Mutations in a minibinder against an Escherichia coli tail fiber assembly protein

The target is a tail fiber assembly protein from Escherichia coli.

Target sequence: VWDIWNGEKWVTDTERQRTAELATARQQRQERVEQAMKSIDLINLKLRAGRSLTPDETAKLNAVLDYIDELNALDISTAPEISWPEAPQSLAG

Starting minibinder: SESEEEILERLKRRLLERLRRAAKRVEELSYKEAMLYVNILFNYLGFEDPALRREYDELVEEAKNPEDKKRMYEAYAELFRKAMRALES

A model of the two together, with the target as the first chain:
């Protein structure tokens, strides 16, 4: 609750509400980026081991990185009204 | 009509273009992103530079049991910057 007492009644502290909305938006973005990165953990392990990727794995890598770019380019100043990009279906695995 | 090899080369080209864009904003990459991009460059896209390869190998070994995660992050980010600059010259 972001209400403060003004001497007569409770009113919304707009600055605290705004700060909380922005913080929530940053957390939601971070969580989406983290899930996207987690979805390619096995691909990253193969890369570190020097193994080749299949075309499907390379396409997934590109799709996930495209999604992360979209997330990081998003204007979160519109919080809490944010249109989150749709995750690639390959994350659902 | 496109062969598997042609598909793979197109996808690798897209990855390289992404790495070039990321190199302009290295300070905005997370640790995991910086590590991933360095792995892509050194182990998938065929980047060859003996001195930088040694730095990479040392970082990968240290990353198995890192003493200082902040230092590891900074090292991966700096290696990415160095490698992409070398690729452009």
């Amino acid at each position: 609750v972001w209400d403060i007492w003004n001497g007569e009644k409770w009113v919304t502290d707009t600055e605290r509400q705004r700060t909380a909305e922005l913080a929530t938006a940053r957390q939601q973005r971070q969580e989406r980026v983290e899930q996207a990165m987690k979805s390619i953990d096995l691909i990253n392990l193969k890369l570190r081991a020097g193994r080749s990727l299949t075309p499907d794995e390379t396409a997934k890598l590109n799709a996930v990185l495209d999604y992360i770019d979209e997330l990081n380019a998003l204007d979160i100043s519109t919080a809490p009204e944010i249109s989150w990009p749709e995750a690639p279906q390959s994350l659902a695995g | 009509s496109e062969s598997e090899e042609e598909i793979l080369e197109r996808l690798k080209r897209r990855l390289l273009e992404r790495l070039r864009r990321a190199a302009k904003r290295v300070e905005e990459l997370s640790y995991k992103e910086a590590m991933l991009y360095v792995n892509i460059l050194f182990n998938y896209l065929g980047f060859e530079d003996p001195a930088l390869r040694r730095e990479y190998d040392e970082l990968v070994e240290e990353a198995k049991n890192p003493e200082d995660k902040k230092r590891m992050y900074e090292a991966y980010a700096e290696l990415f910057r160095k490698a992409m600059r070398a690729l452009e010259s």

All structures and effects on binding described here are computed predictions, not laboratory measurements.

1. L11E, in the binder's first helix, leaves predicted binding about level with the starting design, which serves as the reference until a variant outranks it. Like leucine, glutamate lies against target T58 and A59 and keeps a backbone hydrogen bond to target N62. It adds a hydrogen bond to N62, but contacts elsewhere lapse, including binder L36 with target L61. The gain may simply offset the losses.

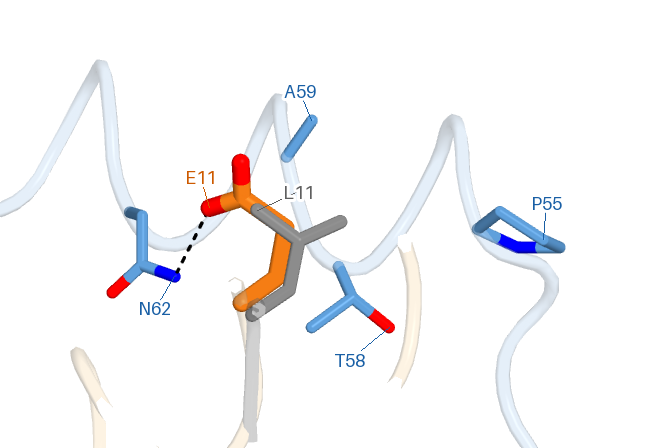
L11E near target P55, T58, A59 and N62, with the old side chain in gray, the new one in orange and target residues in blue. Dashes in these pictures mark polar contacts in a single prediction; some don't hold up in repeat predictions, and the text doesn't count them.

2. L36F, in the second helix, is predicted to weaken binding sharply. The leucine sits among target M37, N44, L61 and L65, a largely hydrophobic patch. Phenylalanine keeps these neighbors and also reaches target I40, yet binder L8, N43 and V60 each lose an interaction. The rigid ring probably fits poorly and shifts the binder, so touching more of the target locally brings no benefit.

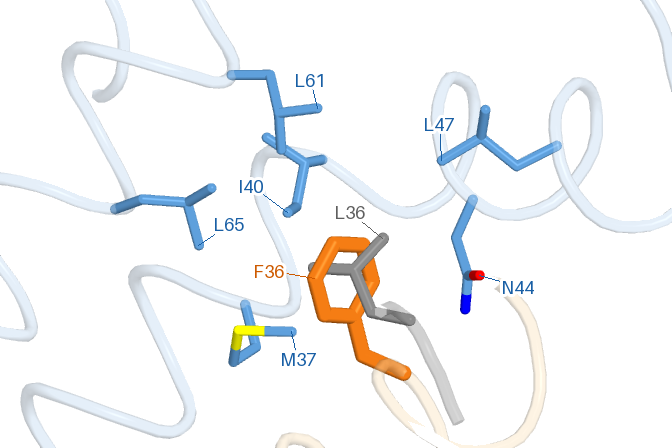
L36F with target M37, I40, N44, L61 and L65.

3. With L8N, in the first helix, computed binding goes down. Leucine rests against target P55 and T58, whereas the shorter, polar asparagine holds no lasting contact. Binder E4 also leaves target P55, and binder L11 loses target A59 and its backbone hydrogen bond to N62. A nonpolar side chain here appears to hold this end of the helix in place.

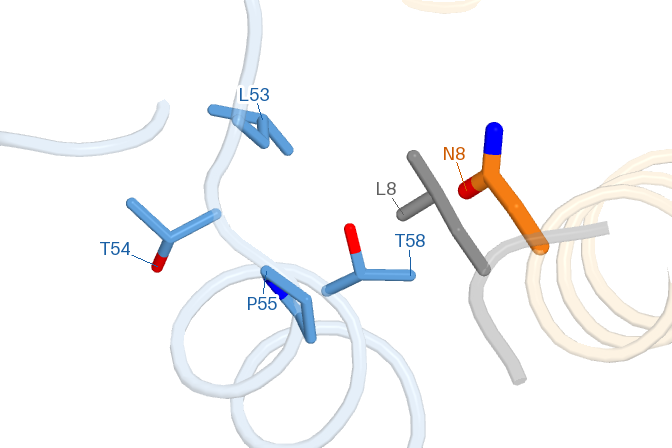
L8N beside target L53, P55 and T58.

4. L11W ranks about the same as the reference. Tryptophan covers target T58, A59 and N62, but the backbone hydrogen bond to N62 disappears and binder L8 slips off target P55. The site evidently has room for a large ring without rewarding it.

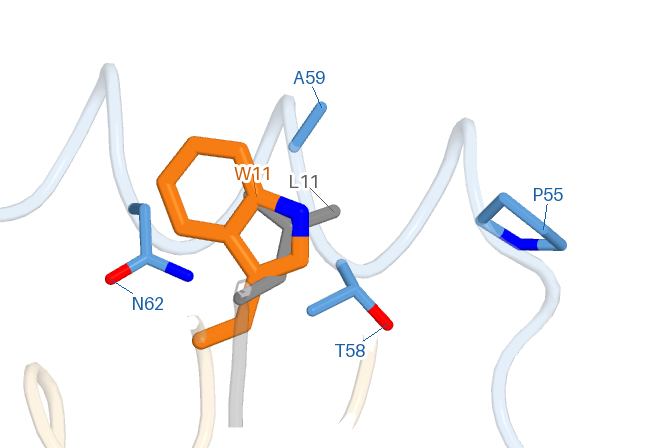
L11W near target P55, T58, A59 and N62.

5. The predicted effect of E33P, in the second helix, is negative. Proline touches target M37 just as glutamate does, but neighboring binder K32 loses its salt bridge to target D41, and binder N43 loses its hold on target R48 and G50. Proline cannot donate a backbone hydrogen bond, and it plausibly distorts the helix that presents these residues.

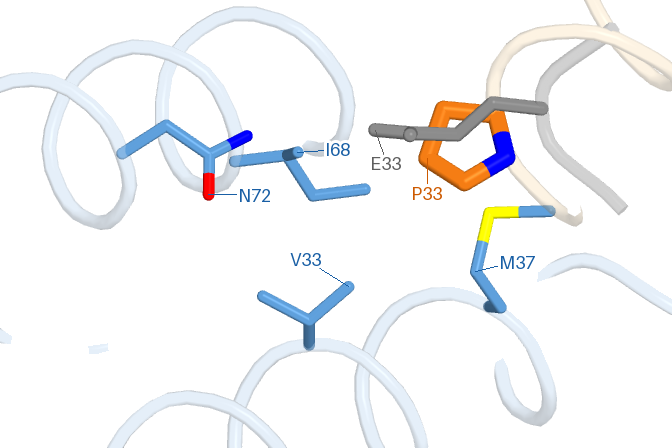
E33P with target V33, M37, I68 and N72.

6. R14K, in the first helix, makes little difference to computed binding. Arginine forms a salt bridge with target D66, while lysine leans against target N62 instead. That particular salt bridge therefore seems dispensable, perhaps because binder R18 also pairs with D66.

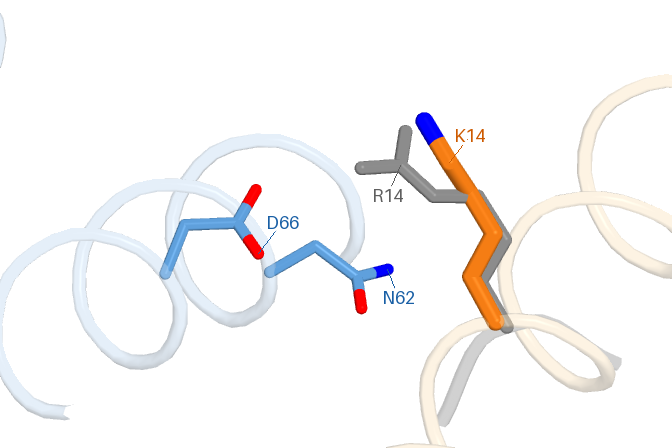
R14K beside target N62 and D66.

7. L36A is expected to give a much weaker binder. Alanine removes most of the side chain that fills the space among target M37, N44, L61 and L65, and the model no longer places the binder reliably. Together with L36F, this suggests a site that needs hydrophobic bulk of about leucine's size and shape.

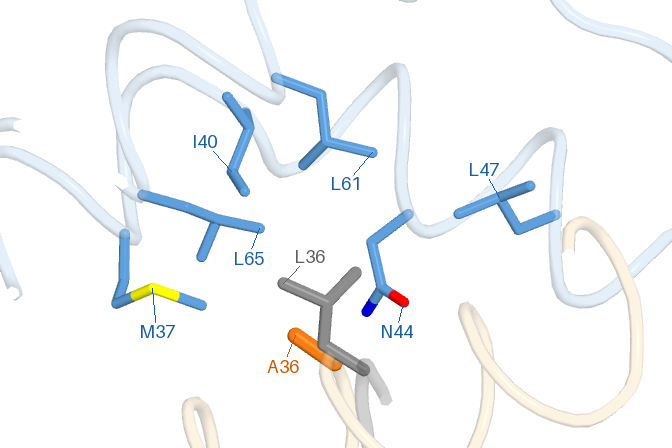
L36A with target M37, I40, N44, L61 and L65.

8. N43D, in the second helix, ranks worse than the reference. Asparagine hydrogen bonds to the backbone of target L47 and R48 and touches G50. Aspartate merely rests against L47, and binder L36 loses target L61. The likely cause is that asparagine's amide can donate hydrogen bonds to backbone carbonyls, which a carboxylate of similar size cannot do.

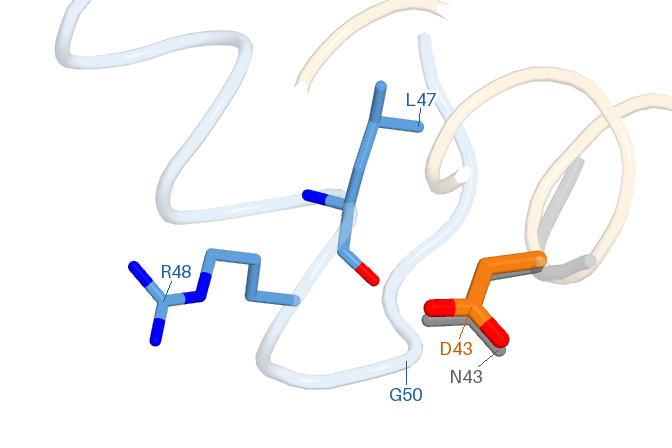
N43D near target L47, R48 and G50.

9. For I40W, also in the second helix, computed binding drops steeply. Isoleucine lies against target L61, but with tryptophan the arrangement of the complex becomes too uncertain to assign contacts. The indole is probably too large for this spot, one helical turn from binder L36.

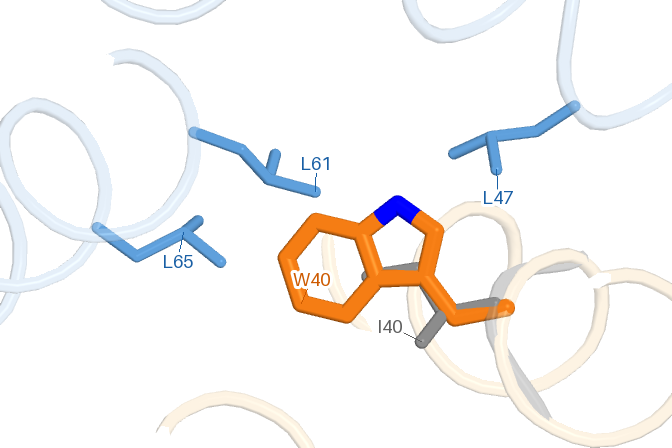
I40W, with the variant overlaid on the earlier design's pose, near target L47, L61 and L65.

10. Y56F, in the third helix, is roughly neutral for predicted binding. Tyrosine only grazes target R48, and phenylalanine has no persistent partner, so the hydroxyl seems to matter little. Binder K32 loses target M37 and D41, and binder L36 loses target L61, without evident cost. None of the mutations up to this point is retained.

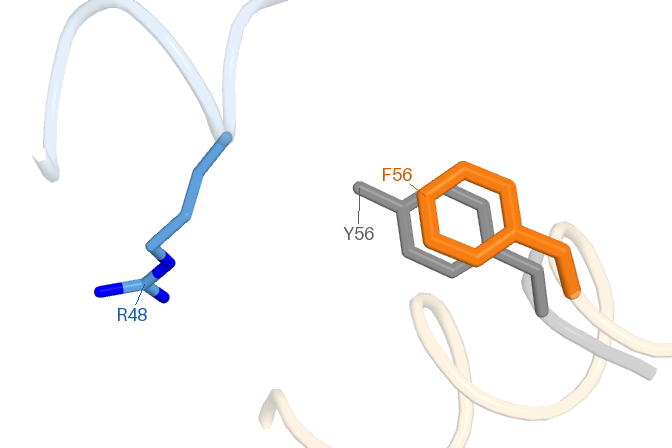
Y56F near target R48.

11. L87Y, in the fourth helix, is predicted to strengthen binding. Neither side chain maintains contact with the target, and the only change at the interface is that binder L36 loses target M37. The contacts do not explain the gain, although an effect on the binder's own fold is possible. This variant becomes the reference.

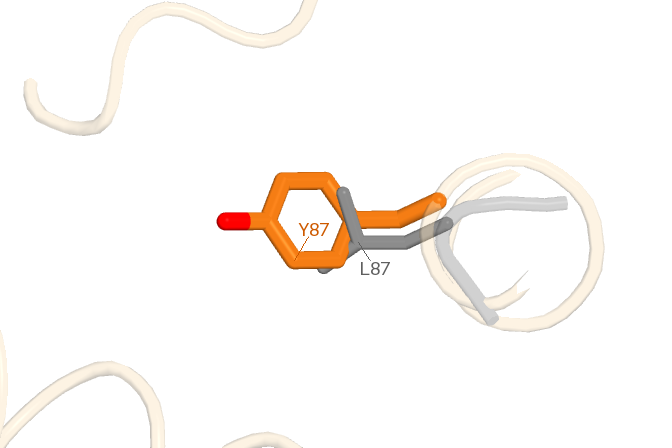
L87Y, with no target residue close enough to be drawn.

12. With Y44L, in the second helix, computed binding goes up. Tyrosine touches target L47, L53 and T58 and hydrogen bonds to T58. Leucine keeps only L47 and L53, and binder R18 gives up some close contact with target D66 while retaining the salt bridge. A compact aliphatic group may nest better against the two target leucines, outweighing the lost hydrogen bond. L87Y/Y44L is now the reference.

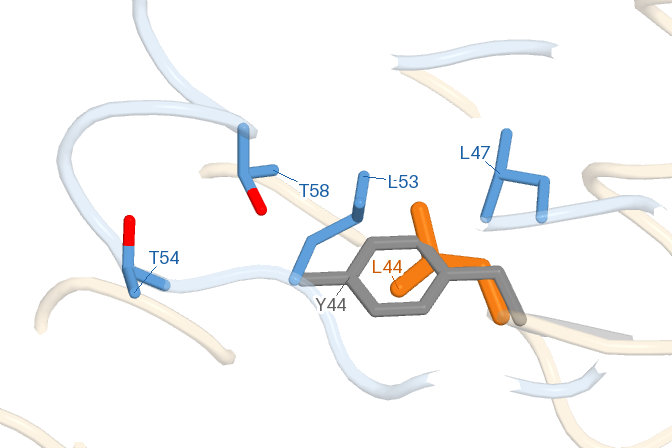
Y44L with target L47, L53 and T58.

13. R14K, introduced into this new reference, leaves the ranking essentially unchanged. Here both arginine and lysine touch target N62 and form a salt bridge with target D66. Either basic residue appears adequate in both backgrounds, and arginine stays.

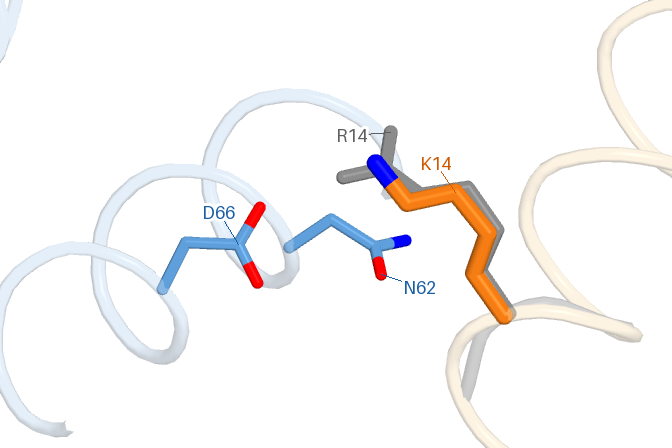
R14K beside target N62 and D66.

14. N39K, in the second helix, is predicted to weaken binding. Asparagine hydrogen bonds to target N44 and lies against L47 and R48, and lysine keeps all of this except L47. Binder K32 loses target M37 and D41, and binder L36 loses target N44, while binder L11 and R18 gain contact with target P55 and D66, respectively. A longer, positive side chain beside target R48 may push the second helix out of position. The mutation is dropped.

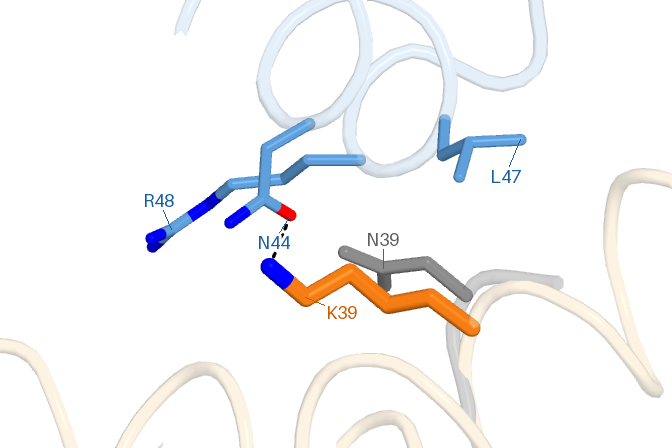
N39K with target N44, L47 and R48.

15. E33R has no appreciable predicted effect and is not kept. Arginine touches target M37 as glutamate does, with no change elsewhere. Since the charge can be reversed freely, the penalty for E33P more likely reflects backbone geometry than the loss of an acid.

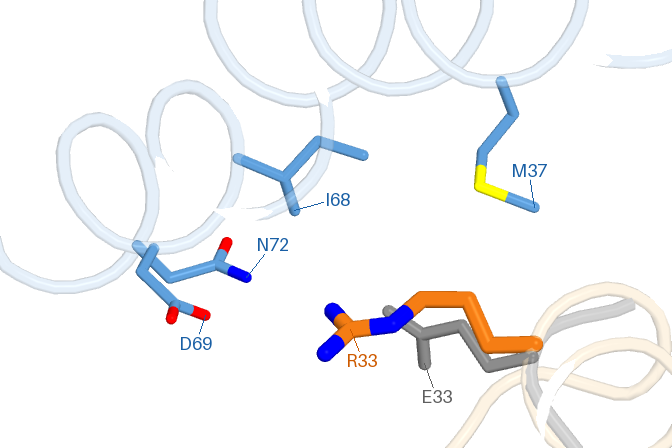
E33R with target M37, I68, D69 and N72.

16. L11M, in the first helix, is expected to make a weaker binder. Methionine preserves the contacts with target T58 and A59 and the backbone hydrogen bond to N62, and also lies against N62. Binder R18 and L36 regain contact with target D66 and M37, respectively. These changes do not account for the decline, particularly as glutamate and tryptophan are tolerated here in the starting design. Leucine is retained.

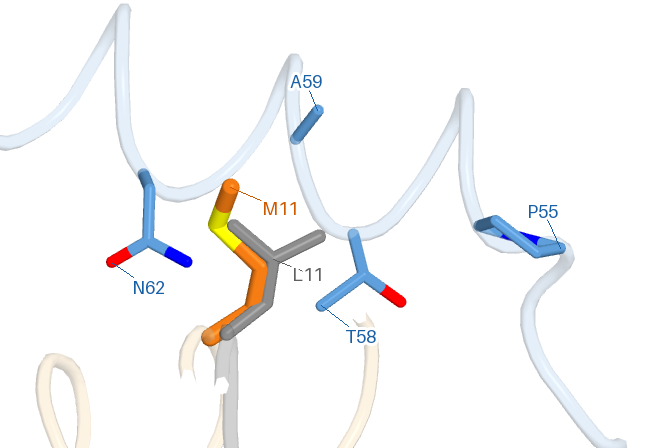
L11M near target P55, T58, A59 and N62.

The best design overall is Y44L/L87Y, which ranks better than the starting design and has a confidently predicted interface.

Final sequence: SESEEEILERLKRRLLERLRRAAKRVEELSYKEAMLYVNILFNLLGFEDPALRREYDELVEEAKNPEDKKRMYEAYAELFRKAMRAYES

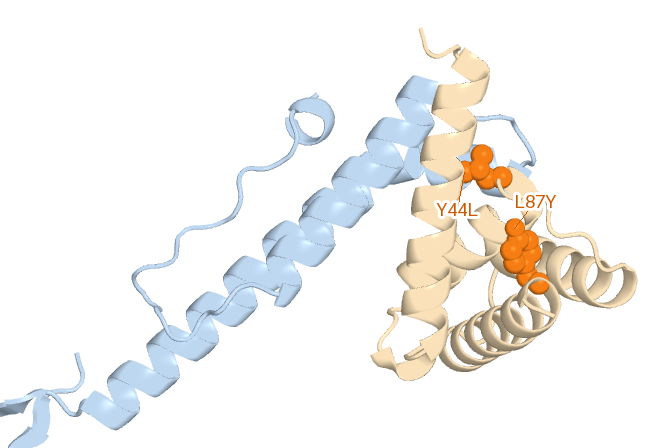
The final complex, with the target in pale blue, the binder in pale orange and the side chains that differ from the start as orange spheres.

Against this target, the predictions favor closely fitted aliphatic side chains along the binder's first two helices. Binder L36 and I40 appear central, facing the patch around target L61 and L65, while binder L8 meets target T58 and binder L44 meets target L47 and L53. Asparagines are favored at binder positions 39 and 43, where they hydrogen bond to target N44 and the backbone of target L47. Basic binder residues complement the target's acids, with R14, R18 and R21 facing D66 or D69 and K32 facing D41, although only position 14 is varied, and it accepts lysine. Binder position 33 takes either charge, position 11 gains nothing from the replacements tried, and tyrosine is preferred at 87 for reasons the interface does not reveal.

The predictions argue most strongly against phenylalanine or alanine at binder position 36 and tryptophan at 40. They also disfavor asparagine at 8, methionine at 11, proline at 33, lysine at 39 and aspartate at 43. On this surface, the fit of a side chain appears to matter more than how many target residues it touches.